Client: What surface does this minibinder cover on its target, a sugar phosphate isomerase from Streptomyces?

The target sequence, possibly a single domain, is: MWELRLAEAGRRCGGRYADAARVLILRAARADPESLARVYFQGTAEERRAVLHALPHLVAGPDALPLVEDALRTHDTRLVAAAVGPYAARHLDAHAWRHAVLKCLFAGVPVDEVAGLEQRARADAELARMLGDYATERTAAGRPVPRDLHRVLTLTGLTDPTALTDPTALTDPNVPASTDSGAPTPDLHRTDPPGTDGSHRPAHPHGKES

The 74-residue starting binder is: MELSENERALEEFVELAKEAAGMSEEDFQRFLALSKKYGLDEIPESQSDKFVEYIEEAAEADEEYLRLFKKYLV

A model of the two together, with the target as the first chain:
Amino acid sequence: MWELRLAEAGRRCGGRYADAARVLILRAARADPESLARVYFQGTAEERRAVLHALPHLVAGPDALPLVEDALRTHDTRLVAAAVGPYAARHLDAHAWRHAVLKCLFAGVPVDEVAGLEQRARADAELARMLGDYATERTAAGRPVPRDLHRVLTLTGLTDPTALTDPTALTDPNVPASTDSGAPTPDLHRTDPPGTDGSHRPAHPHGKES
Amino acid sequence: MELSENERALEEFVELAKEAAGMSEEDFQRFLALSKKYGLDEIPESQSDKFVEYIEEAAEADEEYLRLFKKYLV
């Protein structure tokens, strides 16, 4: 019954309330992880986003991480934004989480959408190194560095906010003690978008977007 | 008098939640009335993904709304 109501939300509520209705229908039904996966993989883009938004309320363990990882492989910015919410903050390991942050930067998803960003970025030297590499790649390609990149780098607390324009990022008063990322910005190595998900196509979701 | 487009949309939203949660007619009417009281028909469309947060905020301020929220929603 609730799955039929979920599918009716757009028609009945219009654009203003349909997304919220889908989330509340899932929460009110107390949908289990198997049902959530079925709705996600068979659903429209709107239904997929609603599942991702409902996860923190319905799934205590990591069993729904495949849904998060699937969404992060898309180029649907609203789906990526939903994927980096509180459920991901709770359950993604450090490696996957760093790539999710870089995916947001690459896809143009505001990092304000990343739940727990400050807590998980703090003191993460590998994240700082990846951000520096990404900034160097953008600069070498003649493309602007996203403002959000500088914000996340600052949240790591491992580099001077101006280090992206400085040939080195050294700790005062002497050489860096142990950072793997070691002042990544000045003229760092170039690759295609750093270690993002395996999806390279901005596929339209299998439904409509807002 | 005719309901505004936003009021009609809010009523459909609460109707869907009622059907999904199995709300009694009495609880549905009260939930709808409280939703209107707290201006949930006035939320900007650009904030639709924040709408649940507005409900939760209203529930923190109103014990009857909180009771309905806890009874039917997680």

Consultant: It covers a mostly helical patch near the target's N-terminus, where arginines surround alanines, a leucine, an isoleucine and a loop tyrosine. All structures and effects on binding described here are inferred by computation, not observed.

Client: The first trial is S48→K, in a binder loop. How does it fare?

Consultant: It is predicted to be harmful. A small hydroxyl side chain becomes long and positive, which might suit an arginine-rich surface poorly. Neither version can be placed reliably on the target, however, so no contact supports that inference.

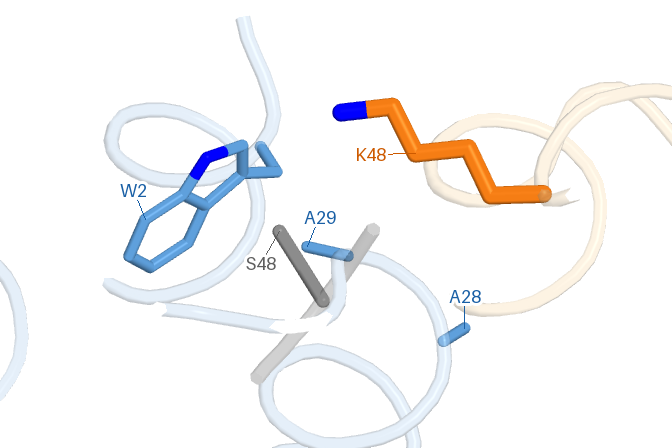
Binder S48→K, with the old binder overlaid on the new pose, the old side chain gray, the new one orange, and target W2, A28 and A29 blue. In every panel, a dashed line is a polar contact in that particular model; the text counts only contacts that most of the models share.

Client: What about L16→F, in the binder's first helix?

Consultant: Predicted affinity falls relative to the start. Phenylalanine keeps the position hydrophobic but is larger and flatter than leucine. Shape may therefore matter, though the binding geometry is uncertain for both.

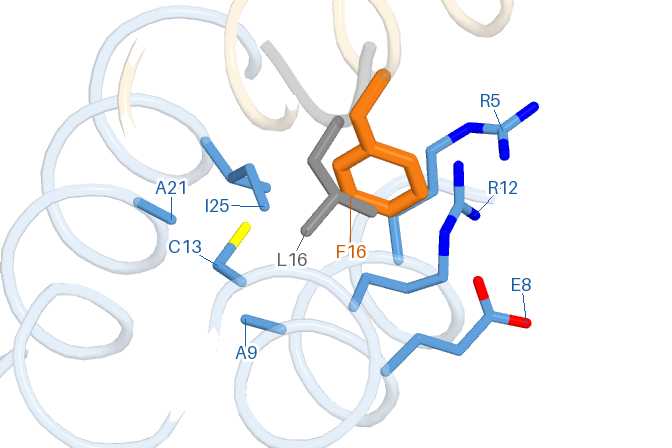
Binder L16→F with target R5, A9, R12, C13 and I25.

Client: And K70→W, in the fourth helix?

Consultant: That comes out behind in the prediction. A flexible, charged side chain gives way to a bulky aromatic one, with no dependable contacts before or after to explain the loss.

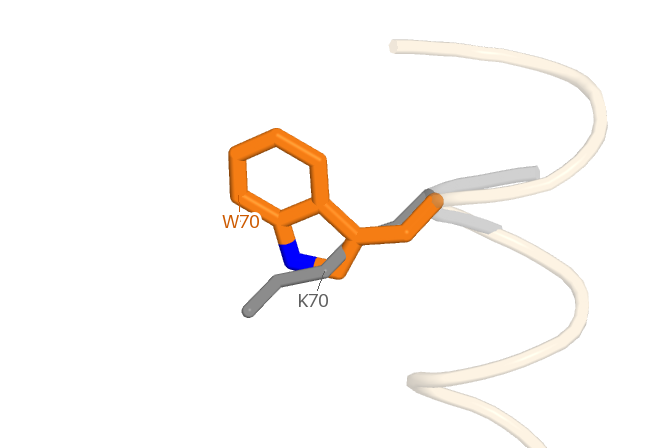
Binder K70→W, old binder overlaid on the new pose, with no target residue close enough to draw.

Client: What does A21→I do in the first helix?

Consultant: It is predicted to be harmless, but no improvement. The binder now has a defined placement, with the larger isoleucine against target A28. That contact brings no net advantage, so the start remains the best design so far.

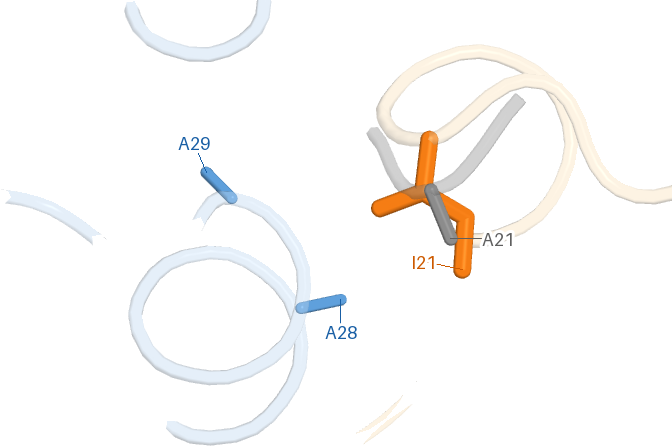
Binder A21→I with target A28 and A29.

Client: Back in the loop, how does S48→R compare?

Consultant: It is expected to hurt, and the docking remains unresolved. Both lysine and arginine trail serine here, which suggests that positive charge or extra length is unwelcome.

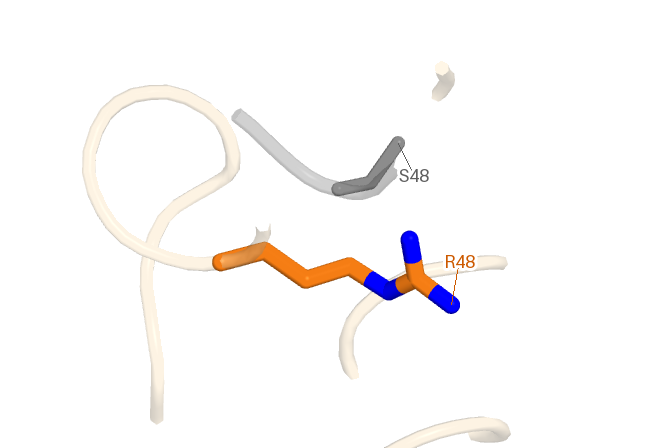
Binder S48→R, old binder overlaid on the new pose, with no target residue in drawing range.

Client: What happens with Y72→R, in the fourth helix?

Consultant: Predicted affinity falls. The replacement removes an aromatic ring and adds a positive charge, but without a trustworthy complex I cannot say which matters.

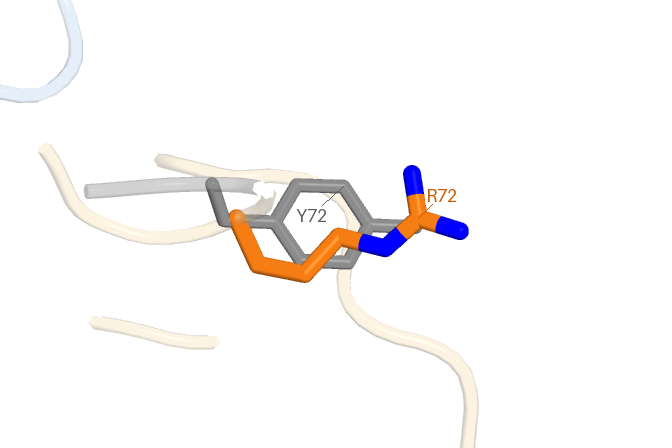
Binder Y72→R, with no target residue near enough to show.

Client: And its neighbour, K71→Y?

Consultant: This trial also comes out behind the start in the prediction. Here a positive charge is traded for a ring, so simply making the binder less positive does not seem sufficient. No reliable contacts account for the result.

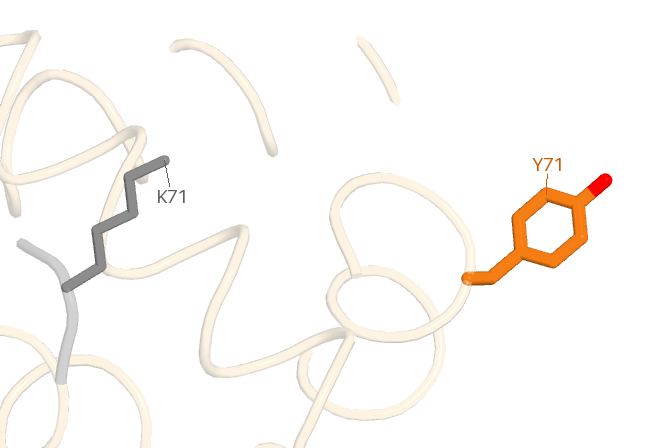
Binder K71→Y, old binder overlaid on the new pose, with no target residue close enough to draw.

Client: How does L16→D fare in the first helix?

Consultant: It is predicted to be harmful, again with no settled placement. Aspartate is short, charged and less suited to a helix. Since phenylalanine also loses here, the position may prefer leucine's combination of size, shape and hydrophobicity.

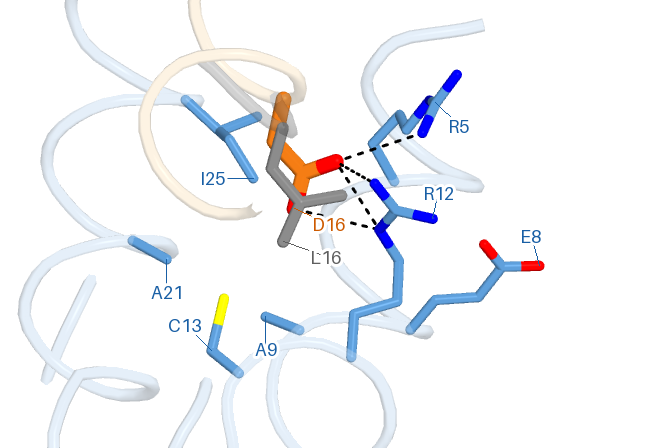
Binder L16→D with target R5, A9, R12, C13 and I25.

Client: What about reversing the charge next door, with E15→K?

Consultant: Predicted affinity rises, and this becomes the best design so far. The previously uncertain binder now takes a defined position, although its K15 only grazes target R12. So faint a contact between positive residues does not explain the gain, which may be indirect.

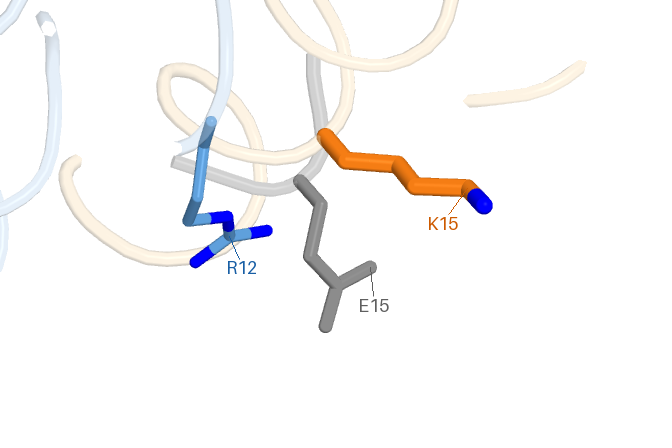
Binder E15→K with target R12.

Client: With K15 carried forward, what does E53→Y do in the third helix?

Consultant: Predicted affinity stays about level. Neither glutamate nor tyrosine keeps a lasting contact with the target, which may be why such different side chains are tolerated. The binder retains E53.

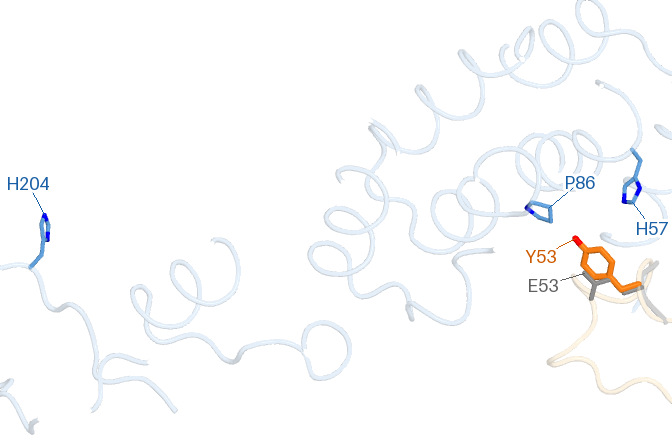
Binder E53→Y with target H57, P86 and H204.

Client: And N6→D, early in the first helix?

Consultant: It is predicted to be harmless, without a gain, and is not kept. Binder N6 rests against target R16 and hydrogen-bonds to it, whereas D6 forms a salt bridge with it. Binder V52 and F69 also pick up contacts with target A20 and R27, respectively. Exchanging one favorable polar interaction for another may simply be worth little here.

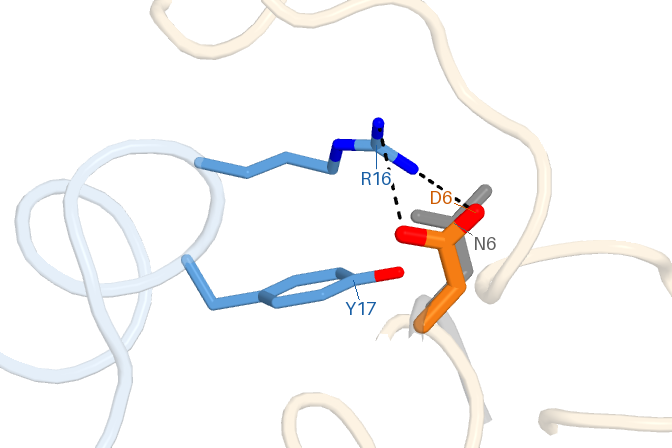
Binder N6→D with target R16 and Y17.

Client: How about another charge reversal, E56→K, in the third helix?

Consultant: Predicted affinity falls sharply. Binder E56 forms a salt bridge with target R27, and with lysine there the binder can no longer be placed reliably. The likely reason is that an attraction helping to position it becomes a repulsion. E56 stays.

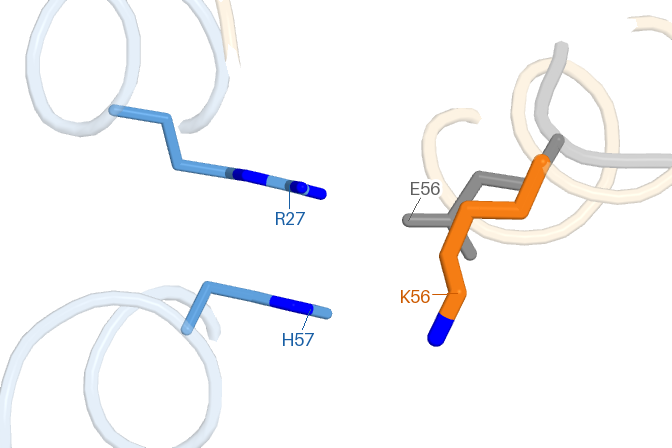
Binder E56→K with target R27 and H57.

Client: What does A17→L do in the first helix?

Consultant: It is expected to help greatly, and joins K15 in the best design so far. Alanine has no persistent target contact, while leucine reaches target L24. Binder A20 also gains packing against target R5, binder V52 against target A20, and binder F69 against target R27, although binder N6 loses its packing with target R16. The longer hydrophobic side chain plausibly fills a gap, shielding L24 from water and helping the surrounding helices settle.

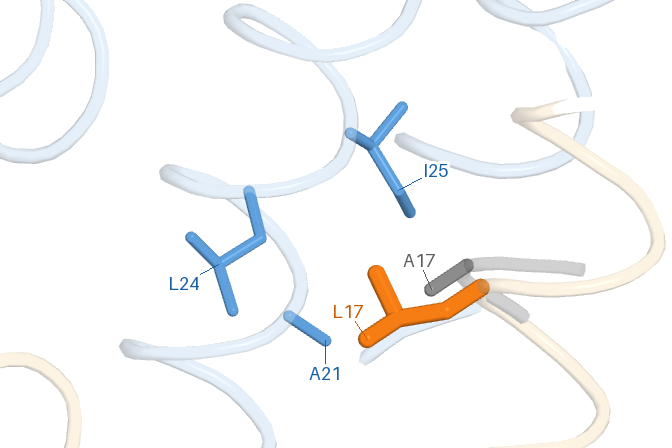
Binder A17→L with target A21, L24 and I25.

Client: On that background, what about L73→F in the fourth helix?

Consultant: It comes out ahead in the prediction and is carried forward. Phenylalanine preserves leucine's contacts with target L24 and A28, and the position gains a backbone hydrogen bond to target R27. Binder F69 now meets target L24, while binder F13 loses that contact. Binder V74 exchanges its packing against target R27 and R30 for a backbone hydrogen bond to R30. The broader ring may seat this end of the binder more favorably.

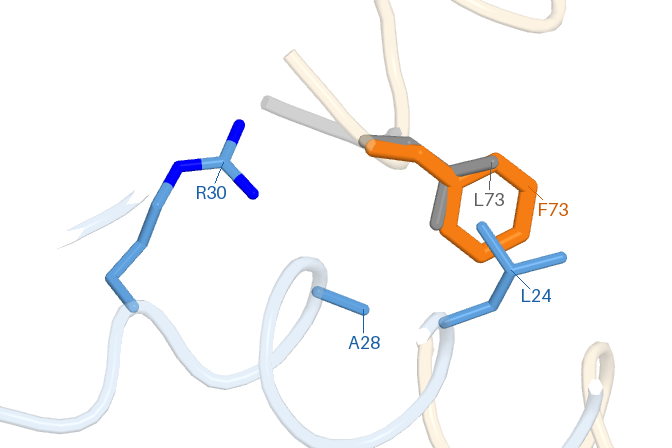
Binder L73→F with target L24, A28 and R30.

Client: What happens with a negative charge in the loop, S48→D?

Consultant: Predicted affinity is essentially unchanged, so serine stays. Both residues lie against target R16, and aspartate adds a salt bridge to it. However, binder L10 loses its packing with target Y17, and the backbone hydrogen bonds from binder L40 to target Y17 and binder D41 to target R16 disappear. These changes may cancel out. The nearby arginine could also explain why aspartate is tolerated where lysine and arginine are not, though those trials use the starting design.

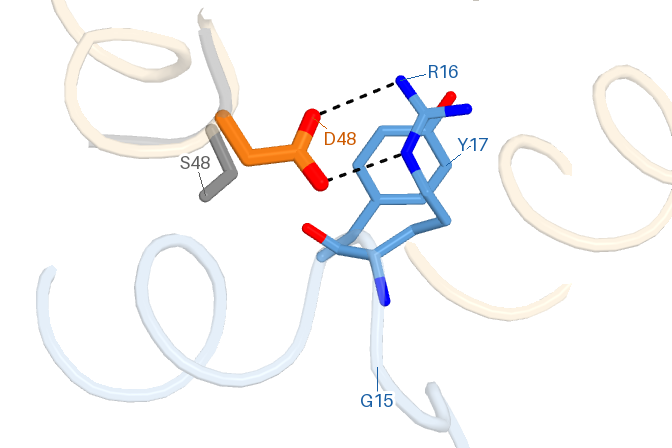
Binder S48→D, old binder overlaid on the new pose, with target G15, R16 and Y17.

Client: And A20→D, in the binder's first helix?

Consultant: That is predicted to be very harmful and is not kept. Like alanine, aspartate contacts target R5 and I25, and it adds a salt bridge to R5. Another appears between binder K50 and target E113. Meanwhile, binder E19 loses its own bridge to R5, along with its unfavorable closeness to target E8, and binder D41 loses its backbone hydrogen bond to target R16. Pressing a charge against hydrophobic I25 probably costs more than the new bridges return, especially if it competes with E19 for R5.

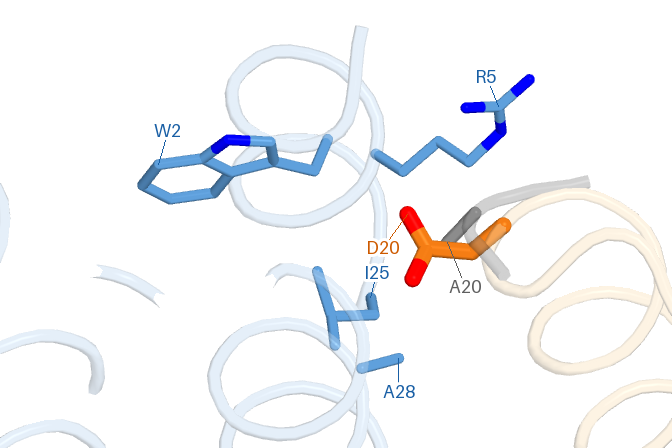
Binder A20→D with target W2, R5, I25 and A28.

Client: Which design is best overall?

Consultant: The one combining E15→K, A17→L and L73→F. It comes out far ahead of the start in the prediction, with a confidently modelled interface.

Its sequence is: MELSENERALEEFVKLLKEAAGMSEEDFQRFLALSKKYGLDEIPESQSDKFVEYIEEAAEADEEYLRLFKKYFV

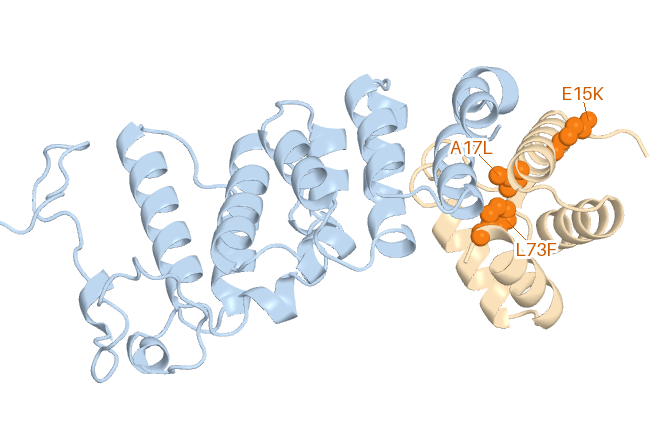
The whole final complex, with the target pale blue, the binder pale orange, and the side chains of binder K15, L17 and F73 as orange spheres.

Client: What does this target want from a binder?

Consultant: The predictions favor a well-filled hydrophobic centre around target L24, contacted by binder L17, V52, F69 and F73. Leucine is strongly preferred to alanine at binder position 17, and phenylalanine is preferred to leucine at 73. Binder L16 and A20 cover target I25, and the trials favor keeping a medium aliphatic side chain at 16 and a small, uncharged one at 20. The rings of binder F13 and F51 cover target Y17 and A20, although no replacement tests them.

Around that centre, the modelled interface pairs acidic binder residues with target arginines: E56 with R27, E12 with R12, and E19 with R5 and R12. Of these, E56 has the clearest support. Backbone hydrogen bonds tie the binder's loop to target R16 and Y17, and its C-terminal end to target R27 and R30. Lysine is favored over glutamate at binder position 15, for reasons the contacts leave open.

The predictions argue against positive charge at binder positions 48 and 56, aspartate at 16 or 20, and phenylalanine at 16. They also disfavor K70→W, K71→Y and Y72→R on the starting design. An added salt bridge is not enough in itself, since those at positions 6 and 48 bring no predicted gain and the one at 20 accompanies a large loss. They favor filling the hydrophobic centre while preserving the polar contacts around it.